The target is a toxin from Cytophagales.

Target sequence: MHNYYISEKALEDLENIWEYTDKQWSRQQANLYLEIIFAAIELISEDPLKNKEYKKLKRKYRASRVKSHVIFYLLTETGIIEIIRILHKSMDLNDKFE

Starting nanobody, numbered sequentially along its chain: QVQLVESGGGLVQPGGRLRLSCAASGFAVRLATIQWYRQSPGTERELVAAIDMLSGSTDYGDSVKGRFTISRDNAKTTVYLEMNSLKPEDTATYYCSARTGRRNYWGRGTQVTVSS

Predicted structure:
Amino acid sequence: MHNYYISEKALEDLENIWEYTDKQWSRQQANLYLEIIFAAIELISEDPLKNKEYKKLKRKYRASRVKSHVIFYLLTETGIIEIIRILHKSMDLNDKFE
Amino acid sequence: QVQLVESGGGLVQPGGRLRLSCAASGFAVRLATIQWYRQSPGTERELVAAIDMLSGSTDYGDSVKGRFTISRDNAKTTVYLEMNSLKPEDTATYYCSARTGRRNYWGRGTQVTVSS
């Protein structure tokens, strides 16, 4: 049973991560990195309040780091999480959210 | 480069079984929906089965429910279509298709012929 939903924008982020990793390292590493990210998403879904809110944005995003990336998500009122963005840790976050 | 390679087609008697394979590479297969379509001469392509590689969720065309099973290997790069209780009406070229974001990819197809 999945307690999460991955947004269209987050899916694009994942496709870009795969393509970048494939070009910079290997196809095997690209596939492995996606699985590492999915494992992190599963852990978030098991304890969605563990990570702190990022309170300086209009919406109540929470963030969890996995390797070189940060998973940004929202907790819905039904307890299902929505994965909004998966961005490289070095990115300027101010222009990546609404 | 994207590759979808179908195999496992052939000639089989009614009531027989076949297992088709689609080996997928060159894109983020883990994020795609992989589908089997079939087409007979003079007809439109018909959706046979689909598997969402992200969730593992499956769907089937009405004419094959209960007889065909779509699945994937542990590495999630090969998708199978297990075809049981085959009928002459299942005779067609079977195509593997992948949908990713805005792109749709097609394999070259494998022939399945059900005849006595």

All structures and binding effects here are computed predictions, and none has been measured.

The first step changes the binder from L to F at position 31 and G to P at 101. The predicted effect on affinity is detrimental. In the template, the best design so far, L31 of CDR1 rests against the target's L14, E15, L34 and F38, while G101 of CDR3 grazes E15. The variant has no reliable pose, so neither change can be singled out.

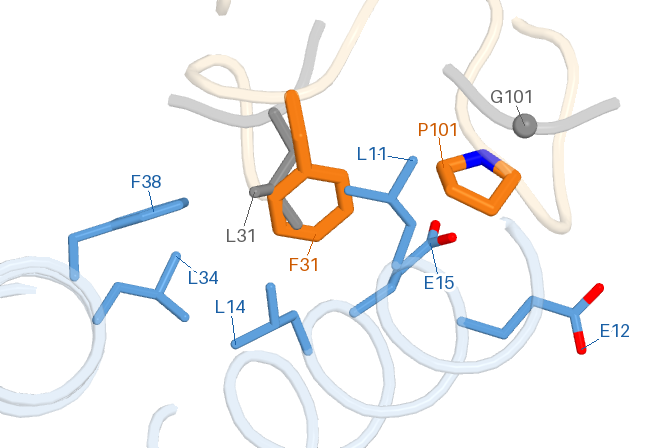
L to F at 31 and G to P at 101 near target L14, E15 and F38, with old side chains gray, new ones orange and target residues blue. The close-ups each come from a single predicted structure, whose polar contacts are dashed; some don't hold up in repeat predictions, and the text doesn't count them.

Against the template, F to D at position 27 with A to V at 28 likely loses badly on binding. Both original residues lie by the target's W18, A28 more closely. Added charge or bulk may suit that ring poorly, but no dependable pose emerges.

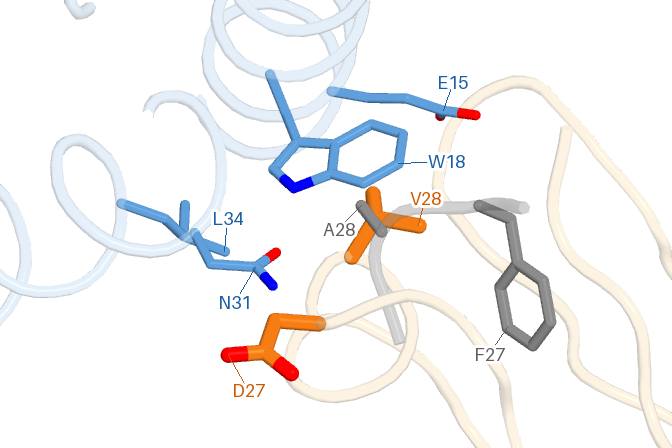
F to D at 27 and A to V at 28 near target W18.

With F to Y at position 27 and L to T at 54, the target is predicted to be engaged less well. L54, in CDR2, lies against the target's I6 and F38. The pose becomes uncertain, perhaps because a small polar threonine covers these greasy residues poorly.

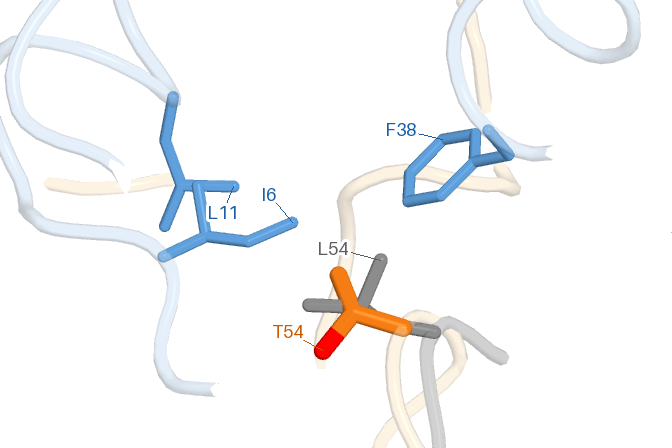
L to T at 54 near target I6, L11 and F38.

As for F to D at position 27, R to K at 30 and G to Y at 101, the binder is expected to bind far worse. Its R30 forms a salt bridge with the target's E35 and leans on F38. Lysine keeps the charge without arginine's flat tip, though no trustworthy pose shows whether that matters.

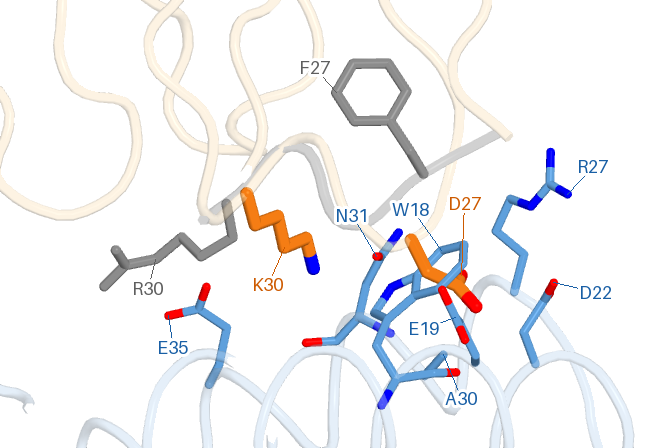
R to K at 30 and F to D at 27, laid onto the earlier pose near target W18 and E35.

The set of F to I at position 27, A to M at 28 and L to W at 54 underperforms the template in predicted binding. The pose shifts: binder I27 meets target W18, L34, E35 and F38, M28 moves to L14 and E15, and W54 to Y4. The binder's L31 gains L11 but loses L14, E15 and L34, a loss the new contacts apparently fail to repay.

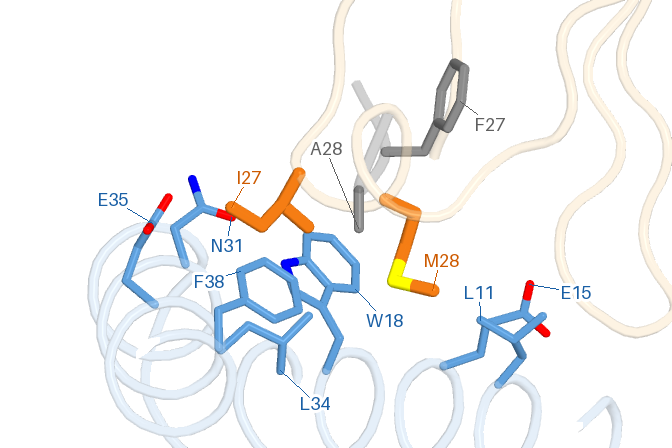
F to I at 27 and A to M at 28 near target E15, W18 and F38, with the old binder laid onto the new pose.

In the variant with G to V at position 26 and R to W at 30, modelled binding is much weaker. G26 only skims the target's W18 and R27, while tryptophan cannot replace R30's salt bridge to E35. No convincing pose is found.

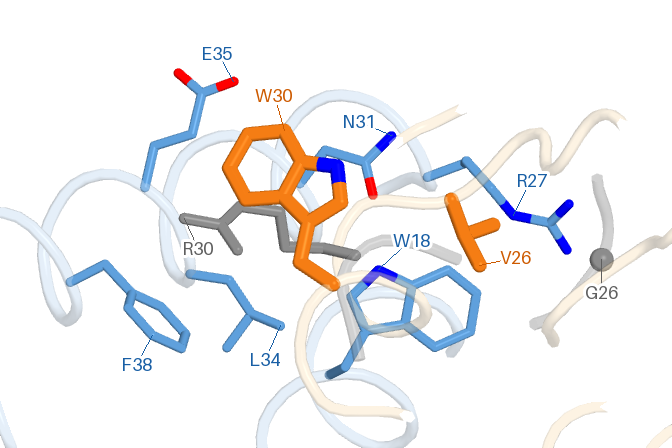
G to V at 26 and R to W at 30 near target W18, R27 and E35.

Next come L to D at position 31, S to I at 55 and G to M at 101. The predicted effect is strongly detrimental, and the pose is unresolved. S55 had no stable contact to lose, so a likelier culprit is D31, a negative charge aimed at the target's hydrophobic patch and acidic E15.

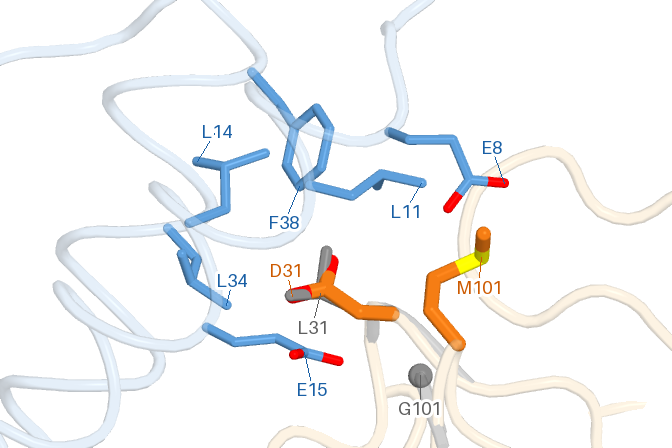
L to D at 31 and G to M at 101, laid onto the earlier pose near target L14, E15 and F38.

Against the template, G to Y at position 26, F to P at 27 and L to T at 31 likely lose by a wide margin. Proline may distort CDR1 near the target's W18, and threonine offers less hydrophobic surface to L14 and F38. Without a reliable pose, both explanations are tentative.

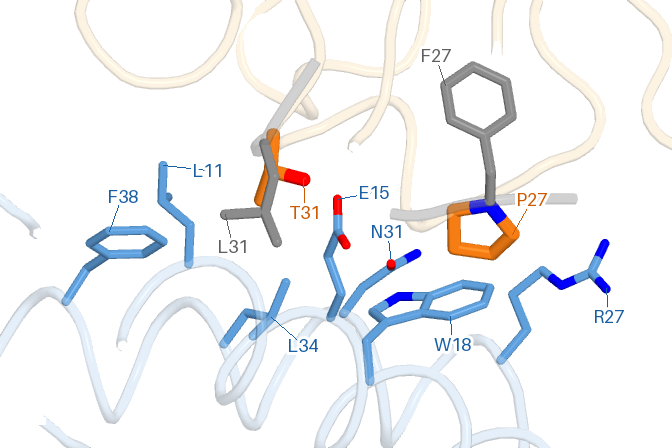
L to T at 31 and F to P at 27, laid onto the earlier pose near target W18, L34 and F38.

With L to I at position 31, S to Y at 55 and R to K at 102, the target is predicted to be engaged better. I31 stays in the hydrophobic patch, trading target L34 for L11. Positions 55 and 102 previously made no lasting contact. Now Y55 lies against target H2 and hydrogen-bonds to it and to the backbone of I6. K102 hydrogen-bonds to target E15 and N16 and forms a salt bridge with E19, while the binder's T100 also bonds to E15. All three changes enter the template, sharing the credit.

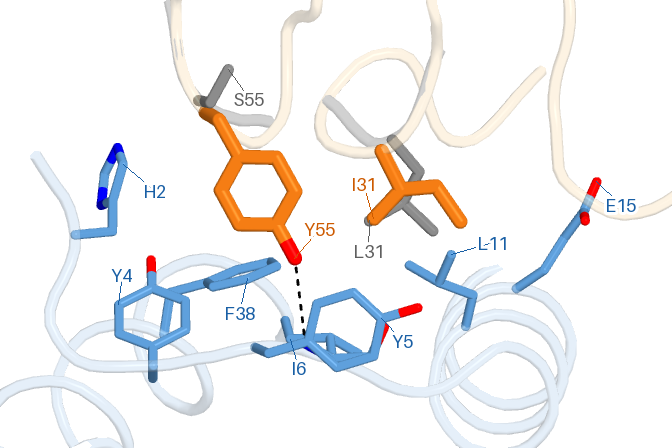
L to I at 31 and S to Y at 55 near target H2, I6, L11 and F38.

As for A to G at position 28 and Y to G at 55, expected binding ends up far worse, with no dependable pose. Glycine removes the methyl group touching the target's W18 and the ring against H2, and may loosen both loops.

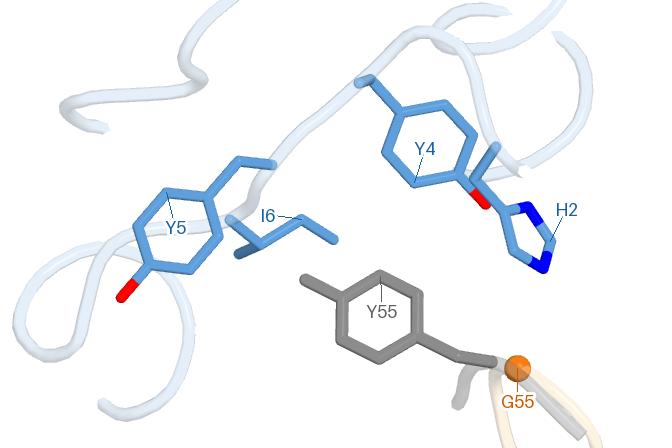
Y to G at 55, laid onto the earlier pose near target H2, Y4 and I6.

The pairing of G to F at position 26 and Y to W at 55 falls far short of the template in predicted binding. F26 makes only glancing contacts. W55 reaches the target's H2 and Y4 but loses the hydrogen bonds, and binder K102 lets go of N16 and E19. Larger rings seem a poor exchange for those polar links.

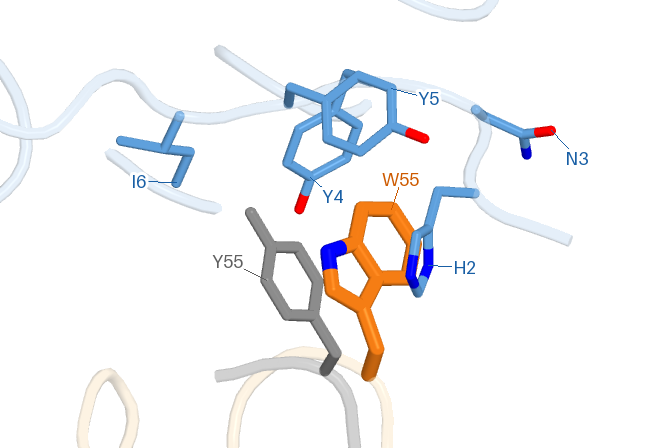
Y to W at 55 near target H2, Y4 and I6.

In the variant with R to V at position 30, Y to L at 55 and K to H at 102, modelled binding is much weaker. V30 touches target L34 and F38 but cannot pair with E35, and L55 finds no lasting partner. H102 lies by E12 and E15 but drops N16 and E19. Losing both salt bridges probably contributes.

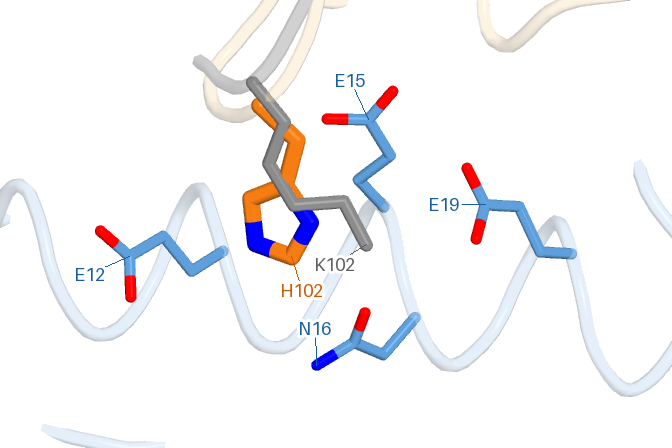
K to H at 102 near target E15, N16 and E19.

The next changes are D to N at position 52 and R to N at 103. Their predicted effect is beneficial, and both join the template. R103 only brushed the target's E15 and E19, whereas the shorter N103 hydrogen-bonds to E15, and binder K102 now reaches E12. Position 52 has no stable contact before or after, so its role is unexplained.

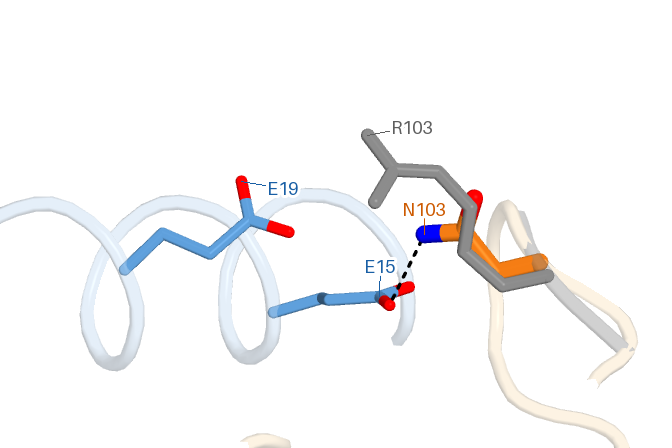
R to N at 103 near target E15 and E19.

Against the template, I to F at position 31, K to R at 102 and N to S at 103 likely lose heavily. R102 keeps lysine's contacts and adds a salt bridge to target E15, and S103 still bonds to E15. F31 gains I6 and L34 but leaves E15, against which binder T100 also stops resting. The ring may fit poorly, though these contacts hardly explain so large a drop.

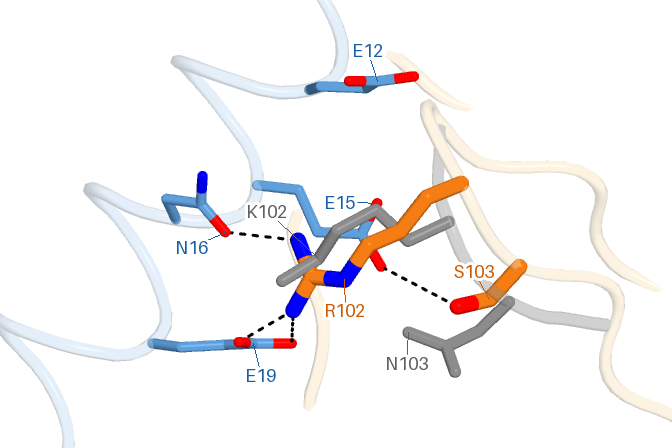
K to R at 102 and N to S at 103 near target E15, N16 and E19.

With L to F at position 54 and Y to H at 55, the target is predicted to be engaged about equally well, and the template stays. F54 adds target Y4 and L11 to I6 and F38. H55 keeps H2 and Y4, swapping the hydrogen bond to I6 for one to H2. Gains and losses may cancel.

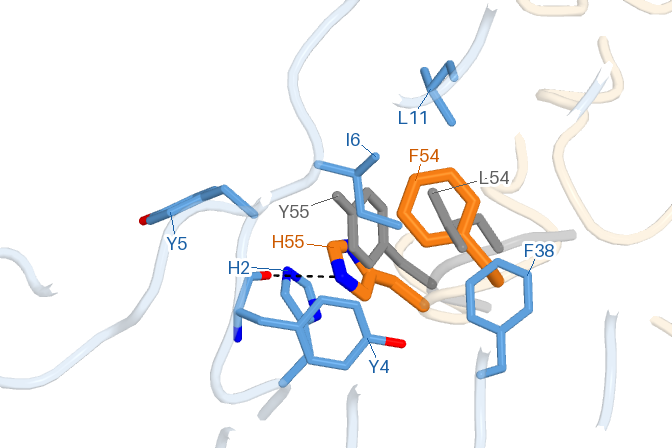
L to F at 54 and Y to H at 55 near target H2, Y4, I6 and F38.

As for A to M at position 28 and R to Y at 30, the binder is expected to bind far worse. M28 keeps target W18 and adds E15, but Y30 holds neither E35 nor F38. Binder I31 also loses L14 and E15, and L54 loses F38, suggesting that the hydrophobic center is disturbed.

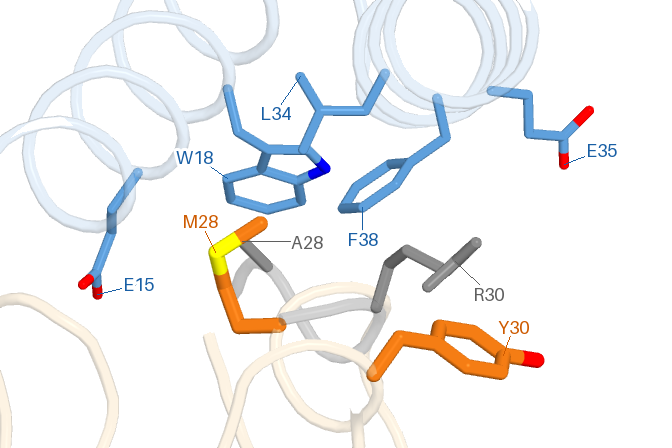
A to M at 28 and R to Y at 30 near target W18, E35 and F38.

The combination of L to Y at position 54 and G to Y at 101 outperforms the template in predicted binding, and both changes are kept. Y54 retains target F38 and trades I6 for L11. Y101 preserves glycine's backbone hydrogen bond to E15 and lays its ring against E8, L11 and E12, plausibly burying more of the helix. Y101 also appeared in an earlier losing set, so its companions seem to matter.

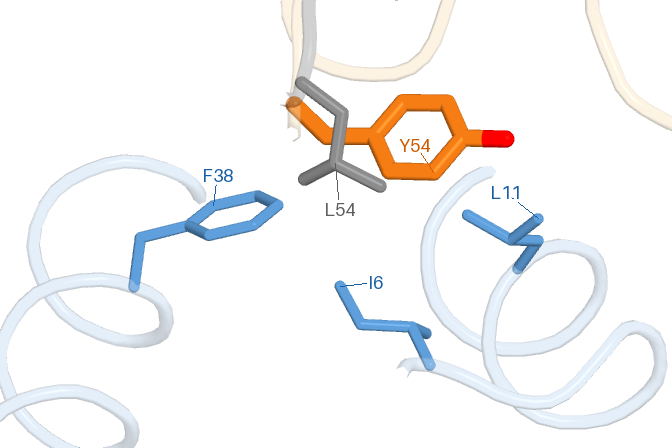
L to Y at 54 near target I6, L11 and F38.

In the variant with F to I at position 27, Y to R at 55 and N to L at 103, modelled binding is much weaker. I27 skims the target's W18 just as F27 did. R55 gives up close contact with H2, Y4 and Y5 and the bond to I6, and L103's side chain cannot hydrogen-bond to E15. These losses probably account for the drop.

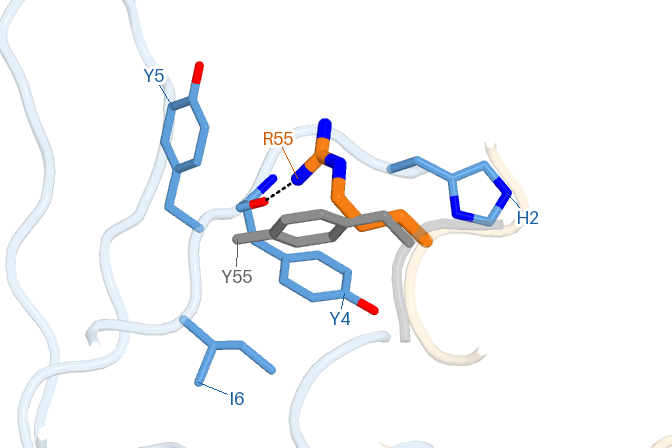
Y to R at 55 near target H2, Y4, Y5 and I6.

Then come Y to H at position 55 and K to P at 102, with a strongly detrimental predicted effect. H55 retains only target H2. Proline has neither a charge nor a backbone NH, and the links to E15, N16 and E19 vanish, while binder T100 and Y101 also loosen on E15. Since H55 was tolerated in another setting, P102 is the likelier cause.

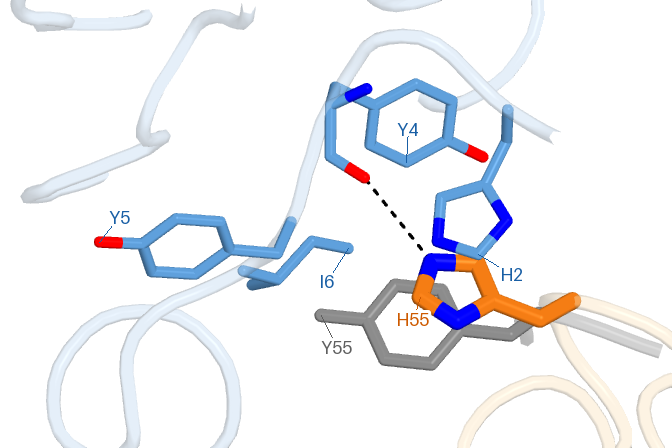
Y to H at 55 near target H2, Y4, Y5 and I6.

The best design carries I31, N52, Y54, Y55, Y101, K102 and N103. It is predicted to bind far better than the starting nanobody, with a confidently modelled interface.

Its sequence: QVQLVESGGGLVQPGGRLRLSCAASGFAVRIATIQWYRQSPGTERELVAAINMYYGSTDYGDSVKGRFTISRDNAKTTVYLEMNSLKPEDTATYYCSARTYKNNYWGRGTQVTVSS

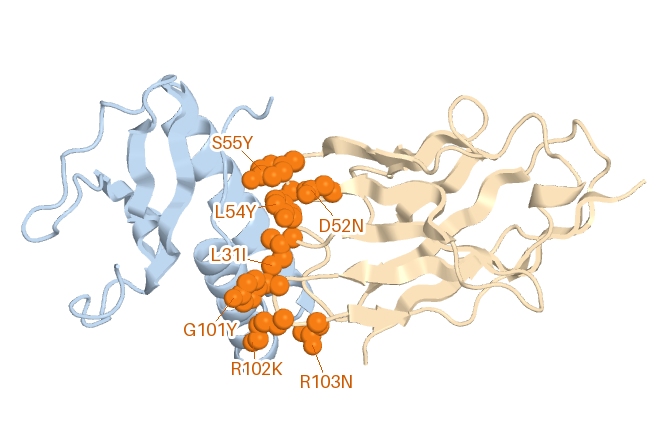
The whole final complex, with the target pale blue, the binder pale orange and side chains that differ from the start as orange spheres.

For this target, the predictions favor covering the patch around L11, L14 and F38 with an aliphatic side chain at binder position 31, as in I31, and a ring at 54, as in Y54. Beside them, the binder's small A28 fits against target W18, and R30 pairs with E35. Y55 suits the target's N-terminal loop, offering both a flat surface and a hydrogen bond to the I6 backbone.

Along the acidic helix, the predictions favor binder residues 100 to 103 gathered around the target's E15. T100 and N103 supply small polar side chains, Y101 a ring over E8, L11 and E12, and K102 a positive charge for E19.

They disfavor replacing binder G26, F27, A28 or R30, putting phenylalanine or a polar residue at 31, giving up the ring at 55, and losing the charge at 102. Every step combined several changes, so these preferences are inferences from groups of changes.